Client: The target is an acyl carrier protein from Actinomycetes.

Target sequence: MDALMNQSAALRFVAEAVEEVAGIPAEEVEPGKSLVDDLGIDSLSMVEIAFTLQRQAGDEIPDEELATITTVQDLVDLVRERVEHSQ

Starting minibinder: SEAERIVASIYENIEKVAATDDIKKAFDAIVEIAKGFFDLLGLPGVPKEAKAKAVKEILKELKKKLAKKGKEFQNLLRRIERFIQLFIEEILNQ

Folding the sequences together gives this model.
């Protein structure tokens, strides 16, 4: 787990989680995309995605961090930070 | 205790869902319930079996309160039920 979270690996993981929860093809989940405005992800789906990603990150994601998430890259950064922290 | 506060907040939001016919208000309360489950997962000092049991009881209460609600509410219930099942699986695998 501890050496897996470069940008590309984290993006793939995020994209797979988004696809599983929201049904959006993983290849459409690009770093610059807005989760709400571009991908149409609603607040319930956001909580589901955060939960899915927390399993891999190994640490709790506070509500206030969830509120700051707007883009795919924000999720990627969150995953990378949490994986590094859990080491 | 913090566990009691989280569970009380969840039940408060179940009452909000039950008390409204406004799907937007119901959705907002459902989101708060989901956040409550998320908070419960991270809470130390509570046995995982107790977490899973509480979440199952919450799902039963939510189904009971929404049994007579219309199609939009039933769709919303289905979405949070899916989340609850994934949540229970995660708890029991840890």
């Amino acid at each position: 787990m501890d050496a897996l979270m470069n940008q590309s690996a984290a993006l793939r993981f995020v994209a797979e989680a988004v696809e599983e929860v929201a049904g959006i093809p993983a290849e459409e989940v690009e770093p610059g995309k807005s989760l709400v405005d571009d991908l149409g992800i609603d607040s319930l789906s956001m909580v589901e995605i955060a939960f899915t990603l927390q399993r891999q990150a190994g640490d709790e994601i506070p509500d206030e961090e969830l509120a700051t998430i707007t883009t795919v890259q924000d999720l990627v950064d969150l995953v990378r930070e949490r994986v590094e922290h859990s080491q | 205790s913090e566990a009691e506060r989280i569970v009380a907040s969840i039940y408060e939001n179940i009452e909000k869902v039950a008390a409204t016919d406004d799907i937007k208000k119901a959705f907002d309360a459902i989101v708060e319930i989901a956040k409550g489950f998320f908070d419960l997962l991270g809470l130390p000092g509570v046995p995982k079996e107790a977490k899973a049991k509480a979440v199952k009881e919450i799902l039963k209460e939510l189904k009971k309160k929404l049994a007579k609600k219309g199609k939009e509410f039933q769709n919303l219930l289905r979405r949070i039920e899916r989340f609850i099942q994934l949540f229970i699986e995660e708890i029991l695998n840890q």

Consultant: Every structure and binding outcome here comes from a predictive model, and none is measured.

Client: The first candidate carries p.Arg79Tyr in the binder. How does it fare?

Consultant: It scores far below the starting design, which remains the incumbent. Arg79, on binder helix 4, forms a salt bridge with target Asp42, lies against target Leu44 and hydrogen-bonds to target Ser45. With tyrosine, the model finds no reliable binding arrangement, plausibly because a neutral ring cannot replace the charge pair.

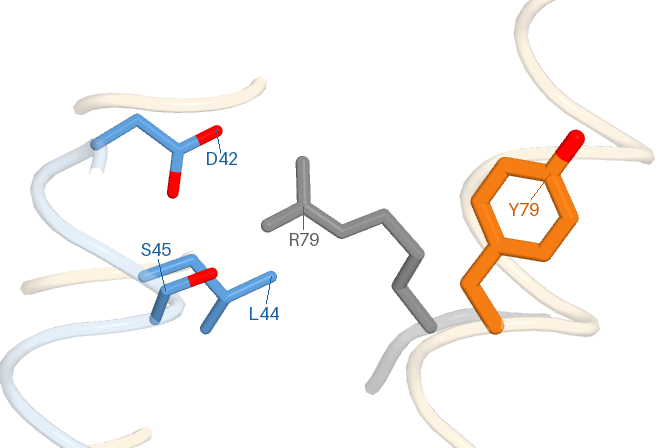
Close-up of p.Arg79Tyr laid onto the earlier pose, with the old side chain gray, the new one orange, and target Asp42, Leu44 and Ser45 blue. These views use one predicted model apiece and draw its polar contacts as dashes; some don't hold up in repeat predictions, and the text doesn't count them.

Client: What about p.Arg79Lys?

Consultant: This too is expected to reduce affinity sharply. Lysine keeps the positive charge, yet the binder cannot be placed with confidence. Arginine's broad guanidinium group offers more hydrogen-bond donors, which may let it serve target Asp42 and Ser45 together.

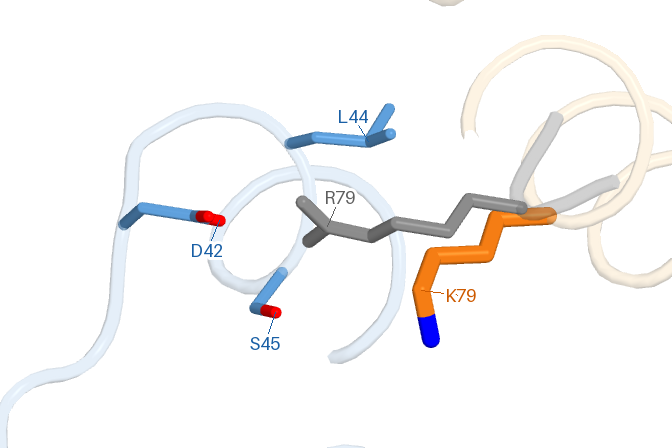
The p.Arg79Lys candidate overlaid on the earlier pose, beside target Asp42, Leu44 and Ser45.

Client: How does p.Phe87Ile compare?

Consultant: It scores above the incumbent and takes its place. At this helix 4 position, both phenylalanine and isoleucine rest against target Phe51. A smaller, branched hydrophobic group may fit that ring more comfortably, though the unchanged partner leaves the gain unexplained.

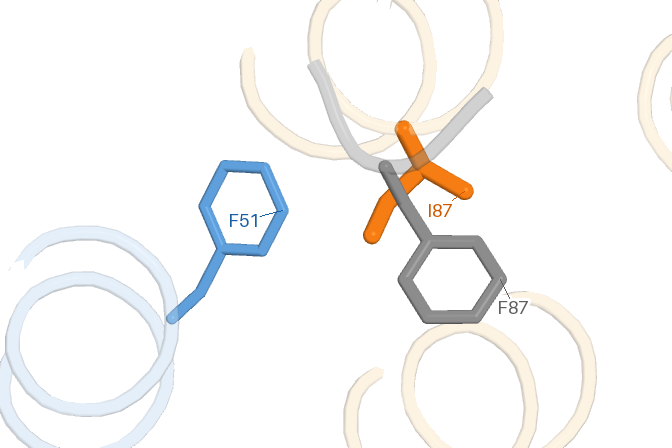
Binder substitution p.Phe87Ile beside target Phe51.

Client: With Ile87 carried forward, what does p.Glu90Asp do?

Consultant: It scores about level with the incumbent, so Glu90 stays. In the incumbent, this helix 4 glutamate touches target Phe51 and Arg55. The shorter aspartate keeps both contacts and makes a salt bridge with Arg55, so an added charge pair need not raise predicted affinity.

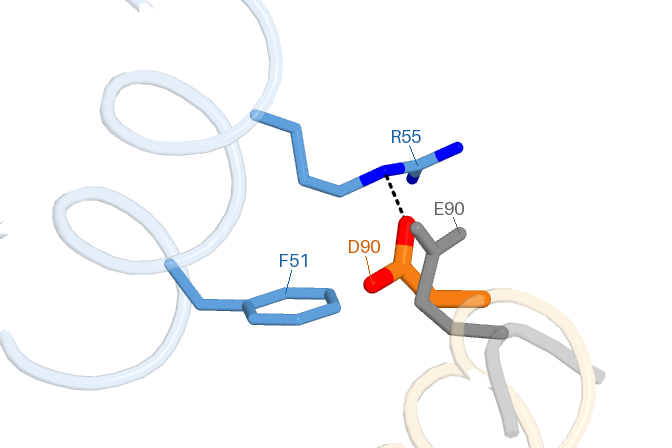
Target Phe51 and Arg55 around the binder's p.Glu90Asp.

Client: And p.Phe83Asn?

Consultant: A large drop in affinity is expected. Phe83, on binder helix 4, sits against target Val47, Glu48 and Phe51, while the asparagine candidate has no dependable docking position. A small polar amide is probably a poor cover for this largely nonpolar patch.

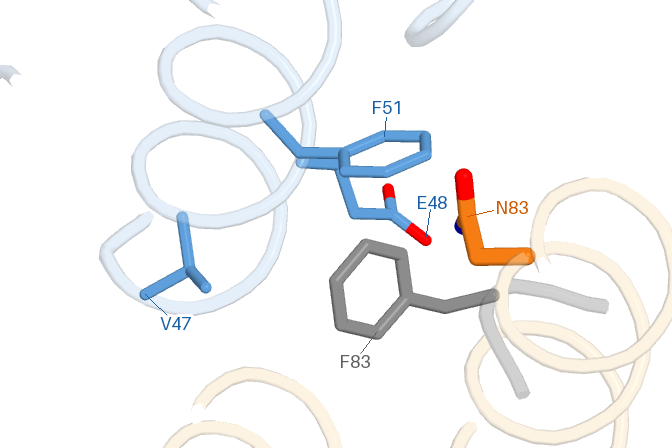
The p.Phe83Asn candidate superposed on the earlier pose, with target Val47, Glu48 and Phe51.

Client: What happens with p.Leu41Met?

Consultant: Predicted affinity is essentially unchanged, and the incumbent keeps leucine. From binder helix 2, either side chain meets target Phe51. That contact seems to tolerate a more flexible hydrophobic group of similar size.

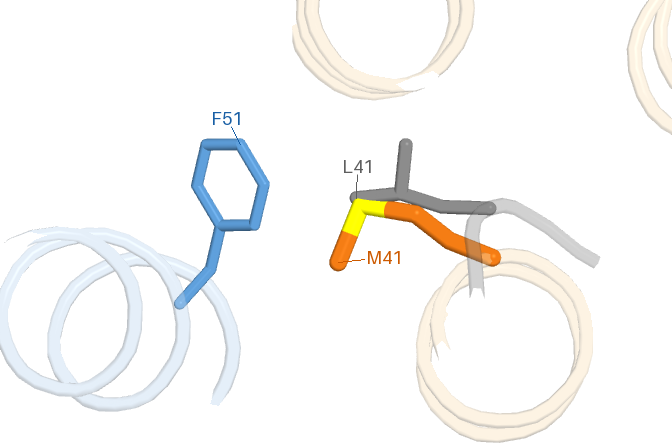
Close-up of p.Leu41Met with target Phe51.

Client: Where does p.Ile80Lys stand?

Consultant: It scores far below the incumbent. Ile80, on binder helix 4, only grazes target Leu44, yet lysine leaves the model unsure how the proteins meet. So light a contact hardly explains the loss. Lysine might put a charge in nonpolar surroundings or disturb the binder's own packing.

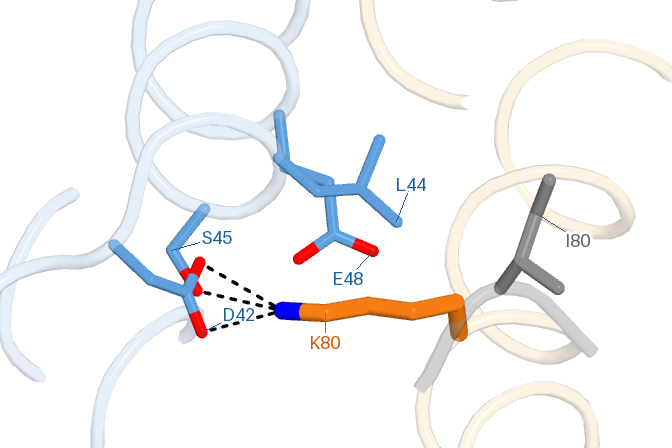
Binder substitution p.Ile80Lys with target Asp42, Leu44, Ser45 and Glu48.

Client: What is predicted for p.Val31Leu?

Consultant: It is expected to reduce affinity. Val31, on binder helix 2, contacts target Ser43 and Leu44. Leucine retains only Ser43, and binder Phe27 loses its own contact with that serine. The longer side chain may hold this part of the helix slightly away from the target.

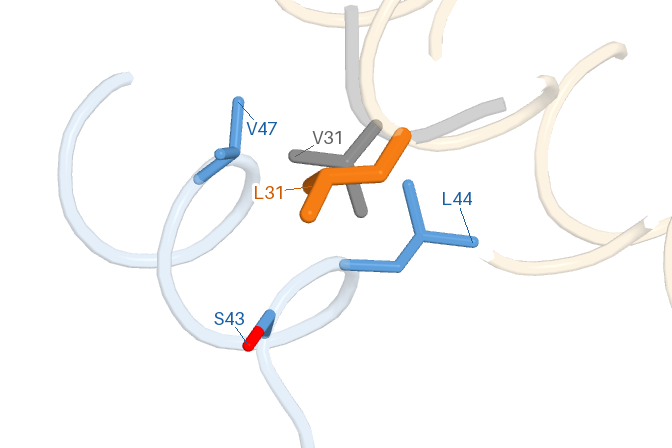
Target Ser43, Leu44 and Val47 around p.Val31Leu.

Client: Suppose p.Arg79Lys comes again, now alongside Ile87?

Consultant: Once more it scores far below the incumbent. Arginine's links to target Asp42, Leu44 and Ser45 give way to an uncertain complex. The same result in both backgrounds suggests that charge alone is insufficient here.

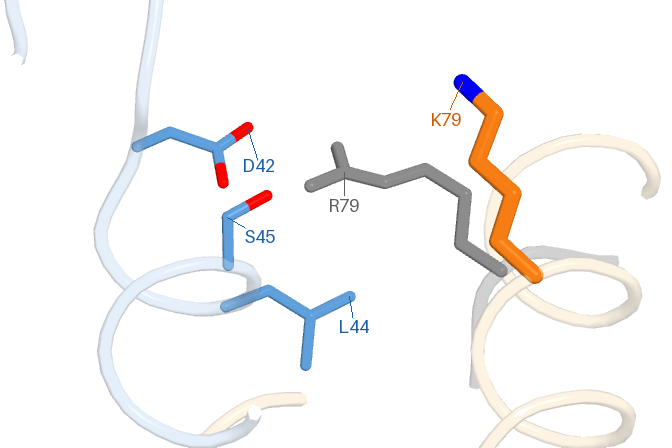
The p.Arg79Lys candidate laid onto the earlier pose, with target Asp42, Leu44 and Ser45.

Client: How about p.Arg82Tyr?

Consultant: That substitution is expected to reduce affinity greatly. Arg82, on binder helix 4, makes a salt bridge with target Glu48, and no trustworthy arrangement emerges with tyrosine. Its hydroxyl can donate a hydrogen bond, but that is probably a poor substitute for a positive charge facing a carboxylate.

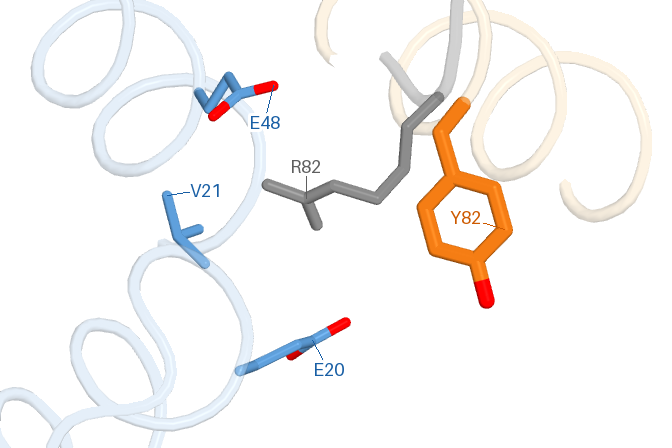
Overlay of p.Arg82Tyr on the earlier pose, showing target Glu20, Val21 and Glu48.

Client: What does p.Phe83Leu give?

Consultant: A candidate that scores below the incumbent. Leucine still reaches target Glu48 and Phe51 but loses phenylalanine's contact with target Val47. Its hydrophobic character appears enough to preserve docking, while the larger ring spans more of the patch.

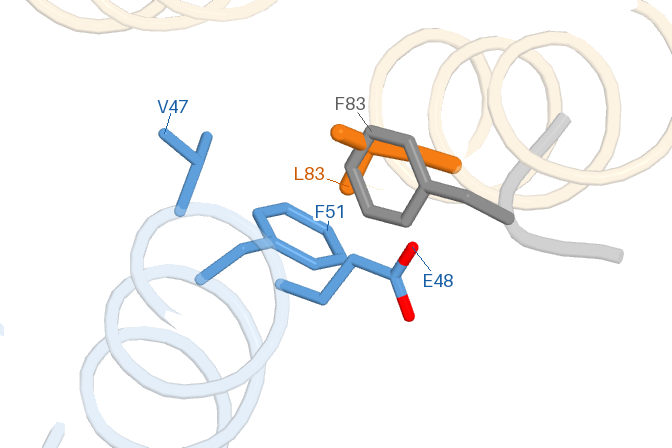
Close-up of p.Phe83Leu with target Val47, Glu48 and Phe51.

Client: And p.Phe83His at the same position?

Consultant: Histidine scores far below the incumbent. Where phenylalanine covers target Val47, Glu48 and Phe51, this candidate has no convincing placement. Histidine is aromatic but smaller and more polar. Taken with asparagine and leucine, this suggests that hydrophobicity matters more here than simply having a ring.

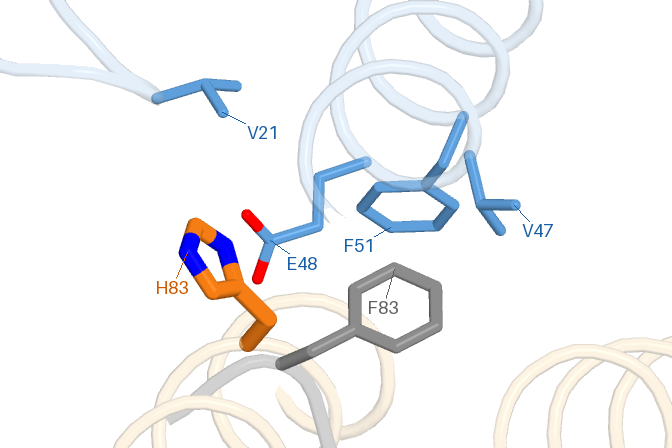
The p.Phe83His candidate on the earlier pose, with target Val21, Val47, Glu48 and Phe51.

Client: How does p.Arg82Leu fare?

Consultant: Affinity is expected to fall steeply. Leucine cannot reproduce arginine's salt bridge with target Glu48, and the binding geometry becomes uncertain. Both an aromatic and an aliphatic replacement fare poorly, which points to a need for arginine's charge, its reach, or both.

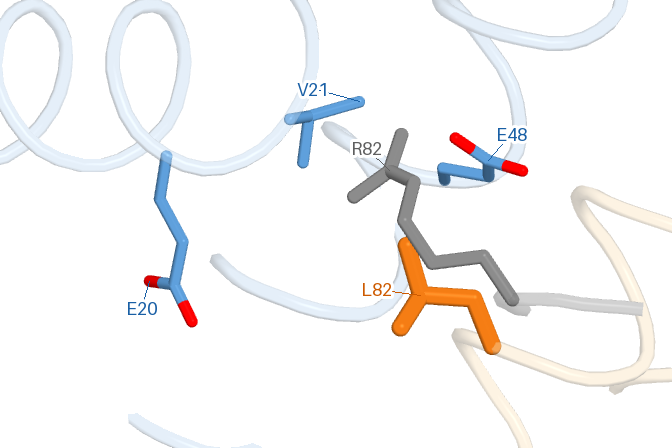
Binder substitution p.Arg82Leu with target Glu20, Val21 and Glu48.

Client: What is the outcome for p.Gly42Asn?

Consultant: It is expected to enhance affinity, and this candidate becomes the incumbent. Binder Gly42, on helix 2, has no consistent contact with the target. Asparagine hydrogen-bonds to target Gln54 and lies against target Glu60. A short, neutral amide seems well matched to this polar part of the site.

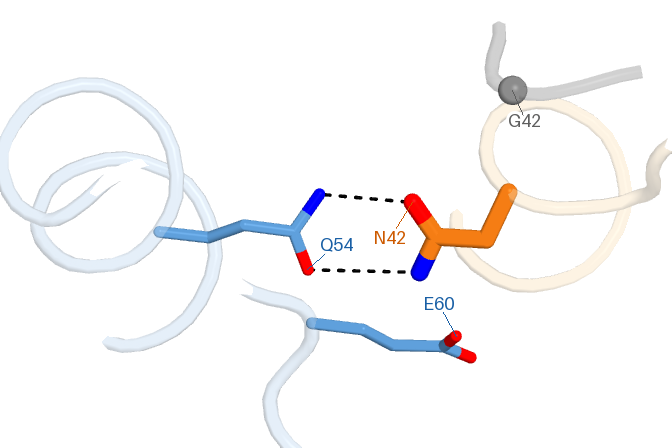
Target Gln54 and Glu60 beside the binder's p.Gly42Asn.

Client: The binder now has Asn42 and Ile87. What about adding p.Ala34Ile?

Consultant: That scores far below the incumbent. Ala34, on binder helix 2, just brushes target Leu44 and Val47. Isoleucine meets target Phe51 instead, and the binder shifts. Binder Phe38 gains contact with target Arg55, and binder Leu76 with target Leu44, but binder Phe27, Ile30 and Val31 lose target Asp42, Leu44 and Ser43, respectively. The added bulk probably levers the helix out of its seat.

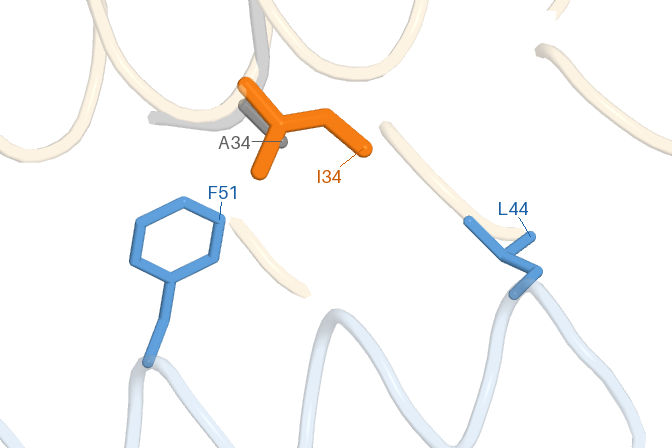
Close-up of p.Ala34Ile with the old binder laid onto the new pose, showing target Leu44 and Phe51.

Client: How does p.Phe83Leu behave in this incumbent?

Consultant: It is again expected to reduce affinity. Contact with target Val47 disappears, while target Glu48 and Phe51 remain within reach. The hydrogen bond from binder Asn42 does not appear to relax the preference for phenylalanine.

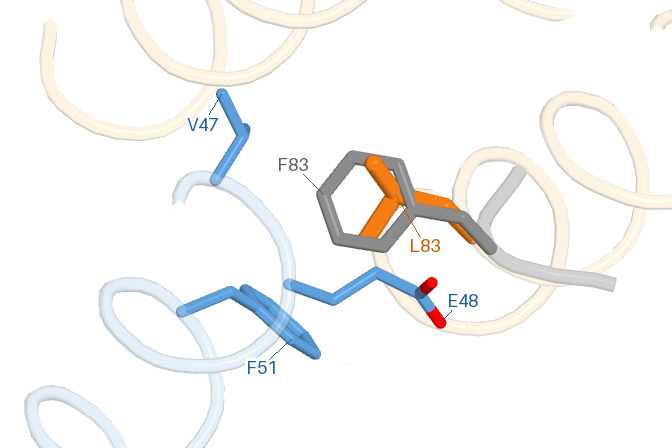
Target Val47, Glu48 and Phe51 around p.Phe83Leu.

Client: And p.Asp39Arg?

Consultant: This candidate scores above the incumbent and replaces it. Asp39, on binder helix 2, puts a negative charge close to target Asp63. Arginine rests against that aspartate and forms a salt bridge with it. The likely benefit is twofold, with a repulsion removed and an attraction added.

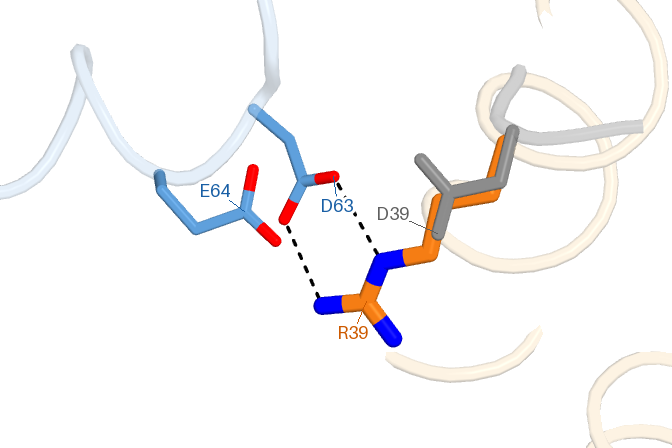
Binder substitution p.Asp39Arg with target Asp63 and Glu64.

Client: With Arg39 retained, what does p.Asn42Arg do?

Consultant: It is expected to reduce affinity substantially, so asparagine stays. Arginine touches target Gln54 and Glu60, but trades the hydrogen bond to Gln54 for one to the backbone of target Ile61. Binder Lys35 also loses contact with target Asp63. The long, charged side chain may unsettle its neighbours, even on an acidic surface.

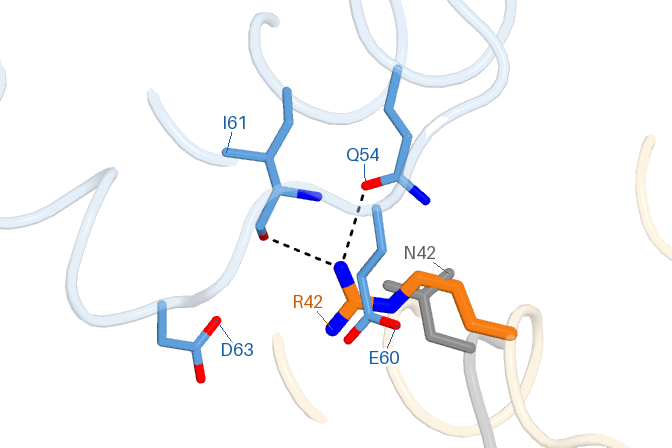
Close-up of p.Asn42Arg with target Gln54, Glu60, Ile61 and Asp63.

Client: How does p.Ala34Trp compare?

Consultant: It scores far below the incumbent. In place of alanine's faint contacts with target Leu44 and Val47, tryptophan presses on both and on target Glu48, to which it also hydrogen-bonds. However, binder Phe27, Lys35 and Phe38 lose target Ser43, Val47 and Ala50, respectively. As with isoleucine, bulk here seems to buy local contacts at the expense of the surrounding fit.

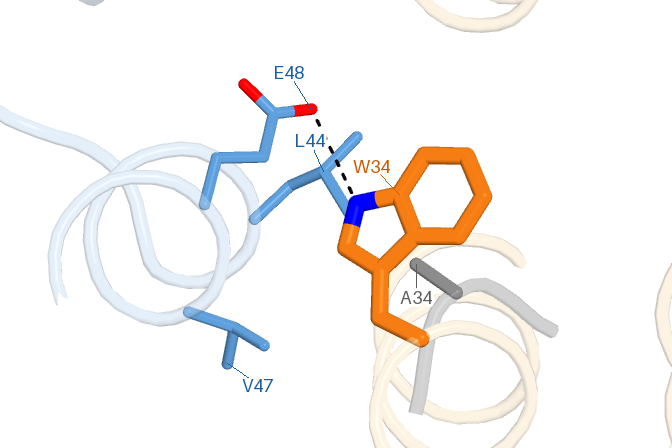
Target Leu44, Val47 and Glu48 around p.Ala34Trp.

Client: Which candidate is best overall?

Consultant: The one combining p.Phe87Ile, p.Gly42Asn and p.Asp39Arg. It scores far above the starting design, and its interface is predicted with confidence.

Its sequence: SEAERIVASIYENIEKVAATDDIKKAFDAIVEIAKGFFRLLNLPGVPKEAKAKAVKEILKELKKKLAKKGKEFQNLLRRIERFIQLIIEEILNQ

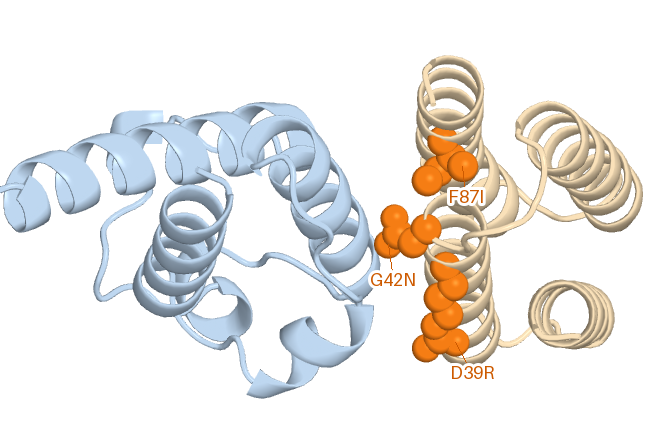
The whole final complex, with the target pale blue, the binder pale orange, and side chains that differ from the start as orange spheres.

Client: So what does this target want from a binder?

Consultant: The predictions favor a hydrophobic face on helices 2 and 4, bordered by well-placed polar groups. Binder Phe27, Ile30 and Val31 gather around target Leu44, while binder Phe38, Leu41, Phe83, Leu86 and Ile87 surround target Phe51. Binder position 83 does best with phenylalanine, position 87 prefers isoleucine to phenylalanine, and position 41 accepts leucine or methionine.

Around that face, they favor arginines at binder positions 79, 82 and 39, paired with target Asp42, Glu48 and Asp63, respectively. Binder position 42 suits asparagine, which hydrogen-bonds to target Gln54, and position 90 takes either glutamate or aspartate near target Arg55.

The predictions argue against bulk at binder position 34, leucine at 31, smaller or polar residues at 83, lysine at 80, arginine at 42 and an acid at 39. They also disfavor the tested replacements for binder Arg79 and Arg82, even the charge-preserving lysine at 79. New contacts look most useful when they leave the neighbouring ones in place.